# Designing a nanobody against RaiA

The starting design is a 122-residue nanobody set against the helices and neighbouring loops of its target, the ribosome-associated translation inhibitor RaiA from Psychrilyobacter. All structures and outcomes here come from structure prediction, and none has been tested experimentally.

Target: MRTIIRGRHLEVTEGIRNYAEKRFGKLETYFNNIDETEVVLKYEDKKVYGVEVIVNTKGNKYIAKTKGGELYAEIDRAKEKIKGVLTKEKKKIIDGKREEKIENE

Starting nanobody: QVQLVESGGGLVQAGASLRLSCAASGSISNGAFSMFGWYRQAPGKQRELVAAIVTATGDTNYADSVKGRFTISRDRAKNMVYLQMNSLKPEDTAVYYCNFQAVIGRRAEQSWGQGTQVTVSS

Co-folded model of the target and the binder:
């Protein structure tokens, strides 16, 4: 799995990048077969920050978006939101096949 | 502007402990995201993050190579940031830098200390 942190109209330092990578580098715990996770950190204007998370798997793409006044809070909220999306999708796959198990890591 | 001065470096044998200190002074702005951090740079290598602490929440982050051995902490009253380094290894040898950064608008303001040498002999 590859995690890519990008800035859009926002300077992203190594410290900010590492903060985001720690949050999103563990998504494999919740969902198998992730090829890439892309996280875009944005400055929207007037002290509003946005976070967009795009998780690519071999068959699907999952997206979560947040925005607000505190970048660290929006990173954390986006992680929880994408975690919820992936967890729900994992349950659908398990219910549909019964032979595939949830991998807890 | 934030000014940072490190101290506490030195030469020690593997397995020893050191505590690095960083005195912060000047105008500290929290912005939308701010943190203090310790970075290190070994000869011929790129500077890497060792540990960081988010000013608003106290959340910490560590490089995998130092987890369980190093602890970052902050004394808000004294404007001090510490790095407690236990079980030191020769690969921890580097110049250690204190860093402060804050996101203000679209920019990240950063301040760096001058660095303190840590040398770990086998």

Numbering is sequential along each chain and follows no antibody scheme. The binder's CDR1 sets Phe33 among the target's Ile16, Tyr19, Leu71 and Tyr72. CDR2 lies against the target's Tyr19, Lys22, Arg23 and Tyr72, while CDR3 follows the His9 to Thr13 loop and reaches Tyr43 and Tyr49. Each candidate is built from the best design so far, the incumbent, and compared with it.

## D59A + Q101Y

The binder's Asp59 forms a salt bridge with the target's Arg23, close to the like-charged Asp76, and binder Gln101 hydrogen-bonds to target Thr13. Following D59A + Q101Y, predicted binding is reduced. Tyr101 keeps the bond and packs against the target's Thr13, Gly15 and Ile16, but Ala59 makes no lasting contact. The lost salt bridge may be the cost, though the swaps are not separated.

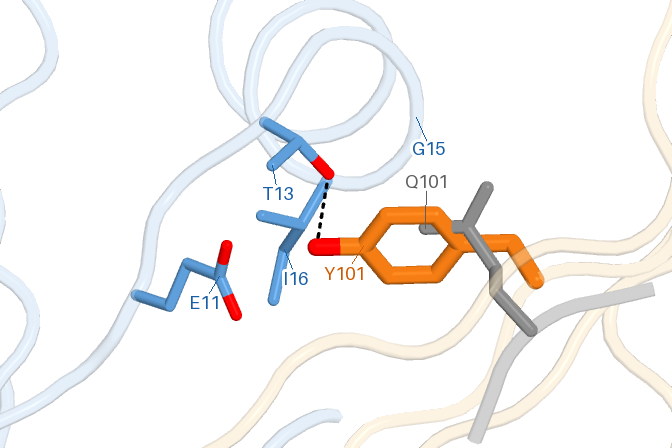
Q101Y beside the target's Glu11, Thr13, Gly15 and Ile16, with the old side chain gray, the new one orange and target residues blue. In every panel, a dashed line is a polar contact in that particular model; the text goes by what most predictions agree on, which may be fewer bonds.

## V54M + Q101I + A108R

Binder Val54 rests on target Tyr19, Gln101 bonds to target Thr13, and Ala108 meets target Glu11 through packing and a backbone hydrogen bond. Set against the incumbent, this variant is predicted to bind far worse. It has no reliable pose to inspect. Isoleucine cannot make the side-chain bond to Thr13, which is one possible cause.

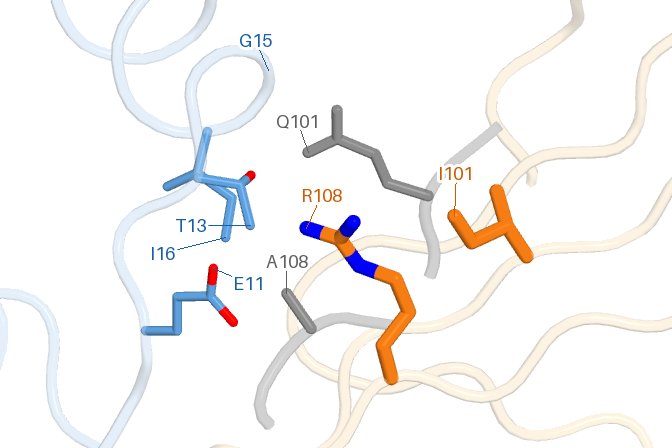
A108R and Q101I near the target's Glu11, Thr13, Gly15 and Ile16.

## F33W + N61H + Q101Y

Binder Phe33 sits in its hydrophobic cluster, Asn61 leans on target Lys22, and Gln101 bonds to target Thr13. With these swaps applied, binding is expected to fall sharply. The model cannot place the binder with confidence. Tryptophan may be too large for the cluster, but three changes share the blame.

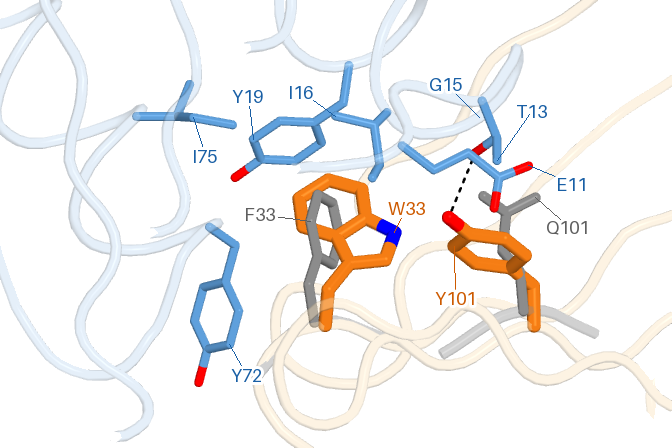
F33W and Q101Y with the target's Thr13, Ile16, Tyr19, Tyr72 and nearby residues.

## I104V

The binder's Ile104, in CDR3, only grazes the target's Tyr49. Modelling suggests that upon I104V the binder loses affinity. Valine grazes the same ring, so the contacts do not explain the loss.

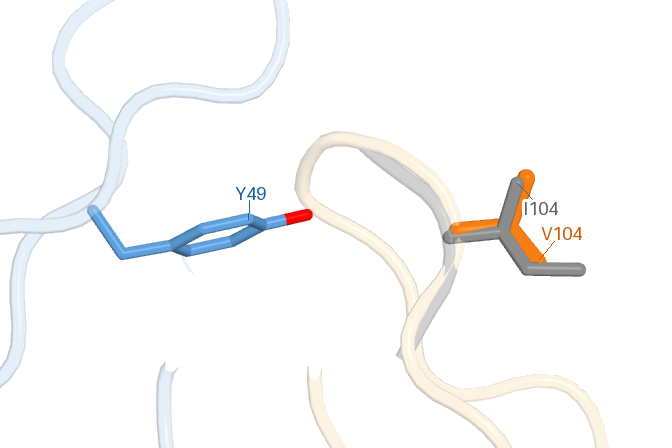
I104V beside the target's Tyr49.

## Q101K + G105Q

Binder Gln101 bonds to target Thr13, and the backbone of Gly105 bonds to target Tyr49. Following Q101K + G105Q, predicted binding is greatly reduced. No dependable pose emerges. Lysine can donate a hydrogen bond but cannot accept one, which might matter beside Thr13, although either swap could be responsible.

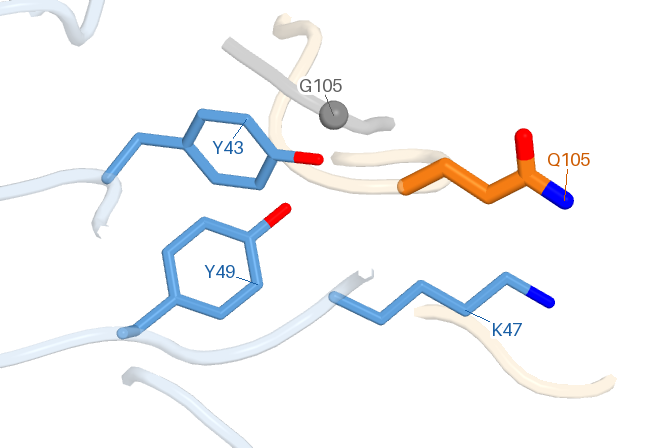
G105Q, laid onto the earlier design's pose, with the target's Tyr43, Lys47 and Tyr49.

## Q110N

Binder Gln110 packs against target Thr13. In modelled binding, the Q110N variant is about level with the incumbent, which stays. The shorter Asn110 loses steady contact, while binder Phe33 gains packing on target Ile75 and binder Arg47 gains a salt bridge to target Glu14. Either the old contact matters little or these gains offset it.

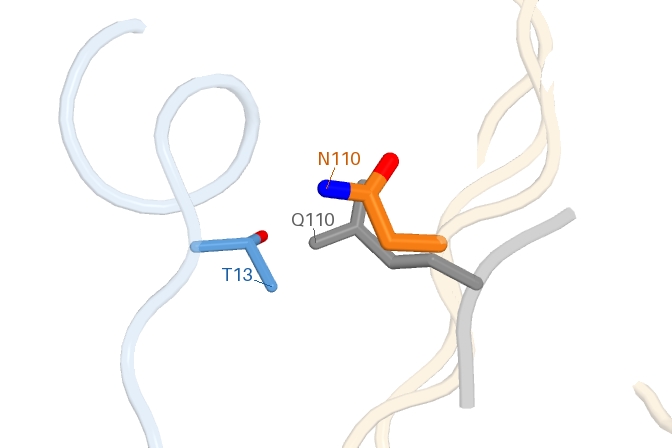
Q110N beside the target's Thr13.

## D59V + R106L

Binder Asp59 pairs with target Arg23. Binder Arg106 lies against the target's His9 and Tyr43 and bonds, backbone to backbone, with Glu11. With D59V + R106L applied, binding is expected to weaken. Val59 hardly reaches Arg23, Leu106 keeps Glu11 and Tyr43 but loses His9, and binder Phe33 leaves target Ile16. Both candidates that remove Asp59 fare worse, suggesting that its charge helps, though neither isolates it.

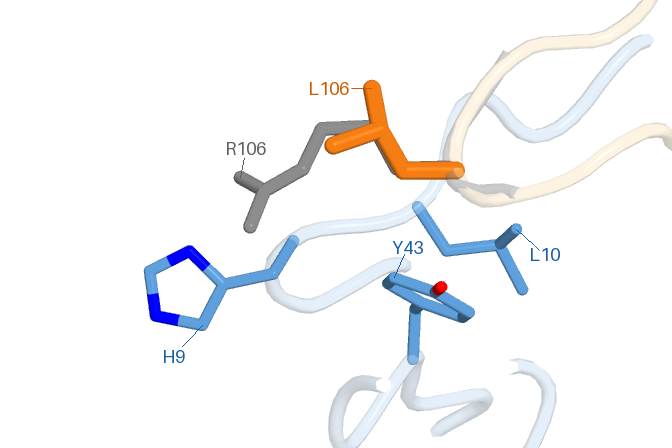
R106L with the target's His9, Leu10 and Tyr43.

## V54L

Binder Val54, in CDR2, packs against target Tyr19. Modelling suggests that upon V54L the binder gains affinity, and this candidate becomes the incumbent. Leu54 touches both Tyr19 and Tyr72 of the target, and binder Ala32 gains a backbone bond to Tyr72. Leucine's extra reach probably lets one hydrophobic side chain span the two rings.

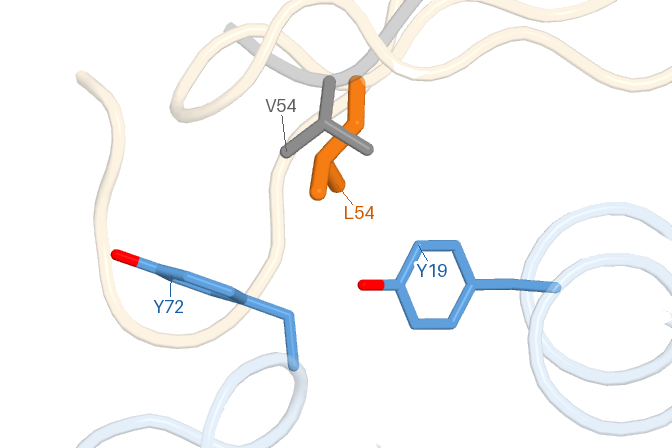
V54L with the target's Tyr19 and Tyr72.

## A32G + A108S

Binder Ala32 packs on target Tyr49 and bonds to the backbone of the target's Leu71 and Tyr72, while the backbone of Ala108 bonds to target Glu11. Following these swaps, predicted binding drops steeply. Gly32 keeps the backbone bonds but loses the packing, and Ser108 bonds to Glu11's backbone. Hydrogen bonds from the binder's Leu49, Thr60 and Arg106 to the target's Glu14, Lys22 and His9 disappear, so the binder may have shifted.

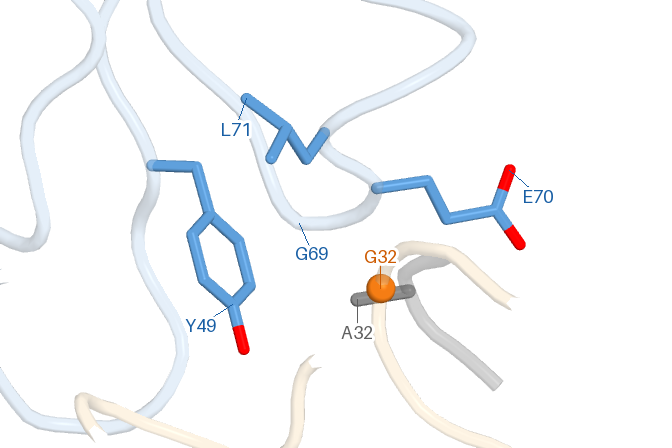
A32G with the target's Tyr49, Gly69, Glu70 and Leu71.

## F33Y + G105I + R107S

Binder Phe33 occupies the hydrophobic cluster, Gly105 bonds to target Tyr49, and Arg107 just brushes target Glu11. Against the incumbent, this variant's predicted binding is far inferior. Its placement is too uncertain to give contacts. Burying a tyrosine hydroxyl can be costly, but the other swaps may matter as much.

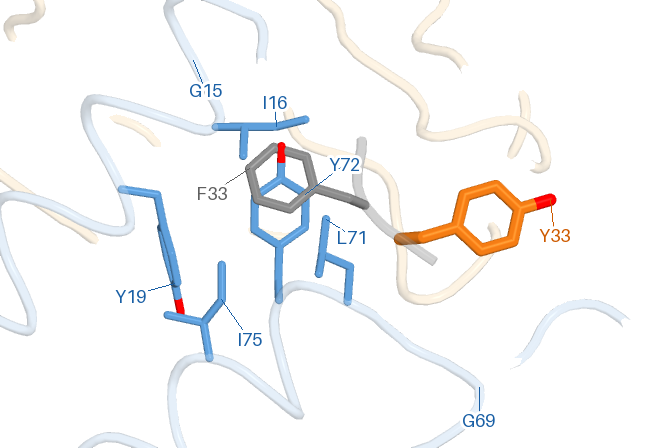
F33Y with the target's Ile16, Tyr19, Leu71, Tyr72 and nearby residues.

## A32G

This swap alone removes the methyl group that binder Ala32 rests on target Tyr49. With A32G applied, binding is expected to be much weaker. The backbone bonds to the target's Leu71 and Tyr72 survive, but binder Leu49 and Arg106 again lose their bonds to target Glu14 and His9. A32G therefore suffices for a large loss without A108S. The methyl probably helps seat CDR1, and glycine may also loosen the loop.

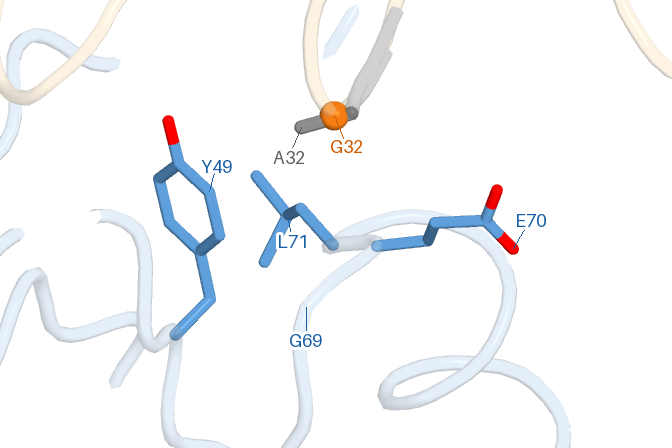
A32G alone, with the target's Tyr49, Gly69, Glu70 and Leu71.

## A32V + L54I

Binder Ala32 touches the target's Tyr49, Leu71 and Tyr72, and Leu54 spans its Tyr19 and Tyr72. Modelling suggests that upon A32V + L54I the binder loses much of its affinity. No trustworthy pose results. Both new residues branch next to the backbone, which could crowd position 32 or shorten the reach of position 54.

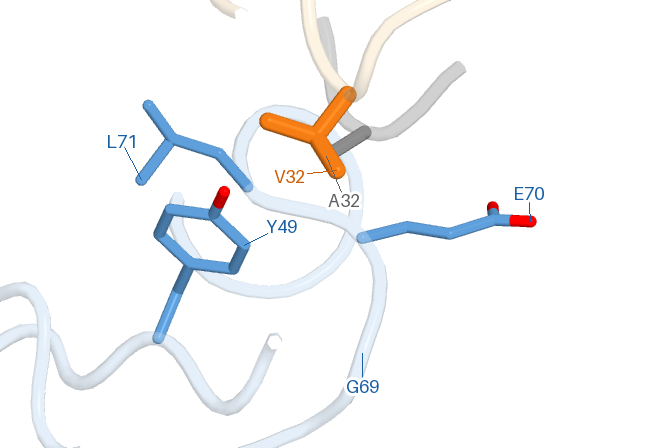
A32V with the target's Tyr49, Gly69, Glu70 and Leu71.

## A32N + G105F + R106T

Binder Ala32 and Gly105 both meet target Tyr49, and Arg106 contacts the target's His9, Glu11 and Tyr43. Following these swaps, predicted binding is greatly reduced. Asn32 hydrogen-bonds to Tyr49 but forfeits the backbone bonds to target Leu71 and Tyr72. Phe105 adds packing on target Tyr43 and Lys47, while Thr106 keeps the old packing but loses the hydrogen bond to His9. A displaced CDR1 may outweigh the added contacts.

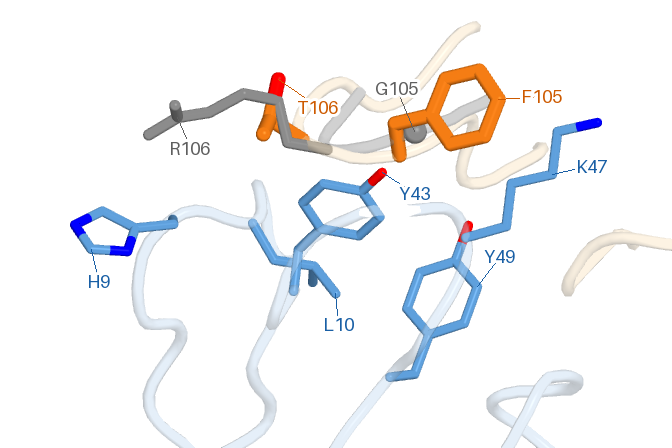
R106T and G105F with the target's His9, Leu10, Tyr43, Lys47 and Tyr49.

## G105I

Binder Gly105 contacts target Tyr49 through its backbone alone. Compared with the incumbent, the G105I variant is predicted to bind far worse. Ile105 keeps that bond and packs on target Tyr43, but the binder's Ala32, Leu49 and Val103 lose contacts with the target's Tyr72, Glu14 and Tyr49, respectively. Isoleucine's branching near the backbone may distort CDR3 and unsettle the wider interface.

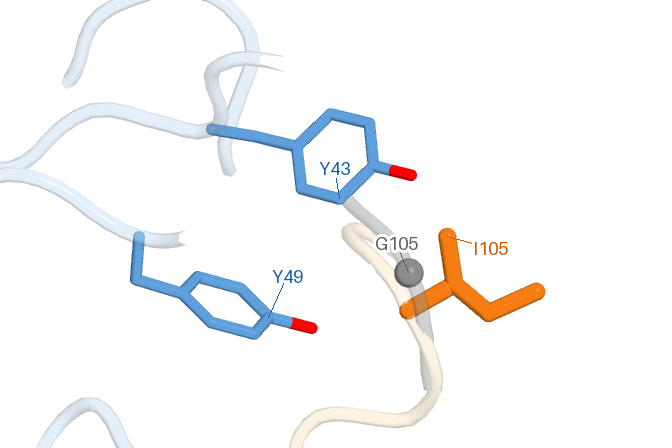
G105I with the target's Tyr43 and Tyr49.

## G31N

Binder Gly31, in CDR1, has only a glancing contact with target Tyr72. With G31N applied, binding is expected to fall sharply. Asn31 finds no steady partner, and binder Leu49 and Arg106 lose their bonds to target Glu14 and His9. Local contacts explain little, but the loop may need a conformation that favors glycine.

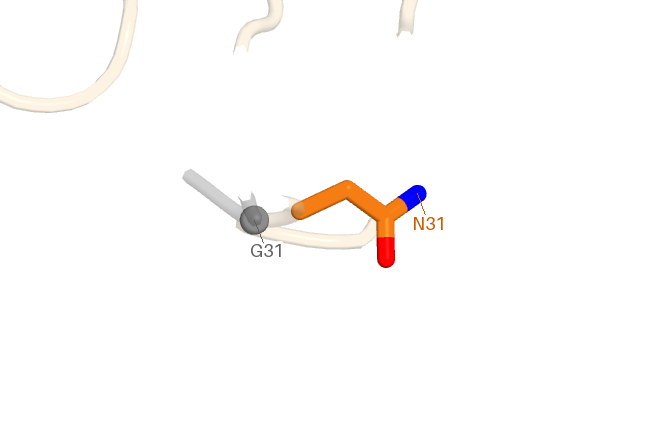
G31N, with no target residue close enough to be drawn.

## Q101E + V103L

Binder Gln101 bonds to and packs on target Thr13, while Val103 rests on target Tyr49. Modelling suggests that upon Q101E + V103L the binder gains affinity, and both swaps enter the incumbent. Glu101 preserves the Thr13 contacts, and Leu103 touches the target's Leu10 and Leu71 as well as Tyr49. Binder Phe33 trades Leu71 for target Gly15, and binder Arg106 loses its bond to target His9, so that bond seems dispensable. Fuller hydrophobic packing is a plausible reason, though the glutamate may contribute.

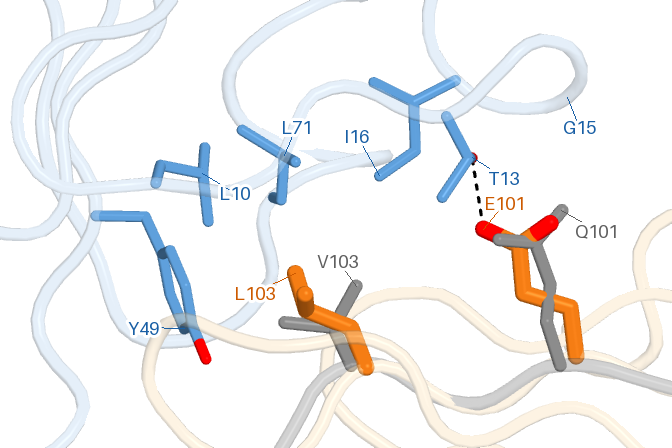
V103L and Q101E with the target's Leu10, Thr13, Gly15, Ile16, Tyr49 and Leu71.

## M35Q + G105R + A108S

Binder Met35 packs on target Gly15, and the backbones of Gly105 and Ala108 bond to target Tyr49 and Glu11. Following these swaps, predicted binding is enhanced, and all three are kept. Gln35 hydrogen-bonds to Gly15's backbone, Arg105 adds packing on target Tyr43 while keeping its bond, and Ser108 retains the Glu11 bond. Position 105 can thus carry a side chain, perhaps because arginine is flexible and unbranched near the backbone. No single swap can be given the credit.

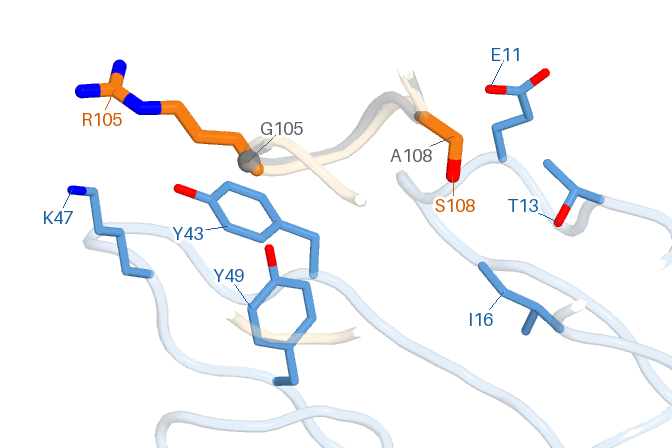
G105R and A108S with the target's Glu11, Thr13, Ile16, Tyr43, Lys47 and Tyr49.

## The resulting design

The best design carries M35Q + V54L + Q101E + V103L + G105R + A108S. It is predicted to bind far better than the start, with a confidently modelled interface.

Final nanobody: QVQLVESGGGLVQAGASLRLSCAASGSISNGAFSQFGWYRQAPGKQRELVAAILTATGDTNYADSVKGRFTISRDRAKNMVYLQMNSLKPEDTAVYYCNFEALIRRRSEQSWGQGTQVTVSS

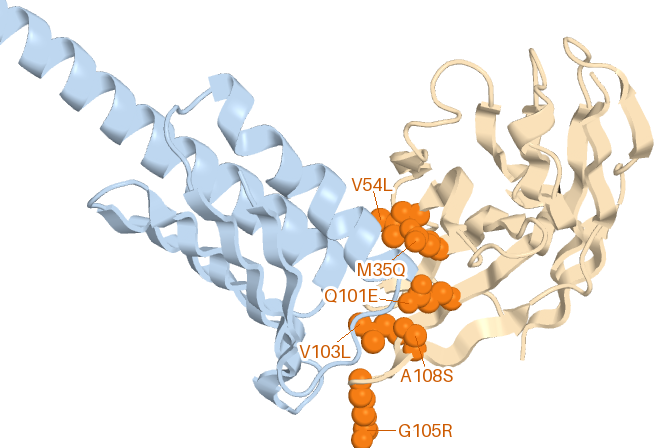
The whole final complex, target pale blue and binder pale orange, with side chains that differ from the start as orange spheres.

## What this target wants from a binder

The predictions favor hydrophobic side chains of well-matched size at the centre. Binder Leu54 spans the target's Tyr19 and Tyr72 and is the only gain shown by a single swap. Binder Phe33 sits against those rings and target Ile16, and Leu103 joins the target's Leu10, Tyr49 and Leu71. In CDR1, the predictions favor keeping Gly31 and the small Ala32, which packs on target Tyr49 while its backbone bonds to Leu71 and Tyr72.

Around this centre, the best model uses polar partners: binder Gln35 for target Gly15's backbone, Asp59 for target Arg23, and Glu101 for target Thr13. Binder Arg105 and Arg106 lay long side chains against target Tyr43, while the CDR3 backbone bonds to the target's Tyr49 and Glu11.

The clearest swaps to avoid are G31N, A32G, G105I and, less severely, I104V, each predicted to weaken binding on its own. Enlarging binder Phe33 or removing the charge of Asp59 also looks unfavorable, though only in combination with other swaps. Several large predicted losses break the distant backbone bond from binder Leu49 to target Glu14, so the predictions favor adding local contacts only where the rest of the binder stays seated.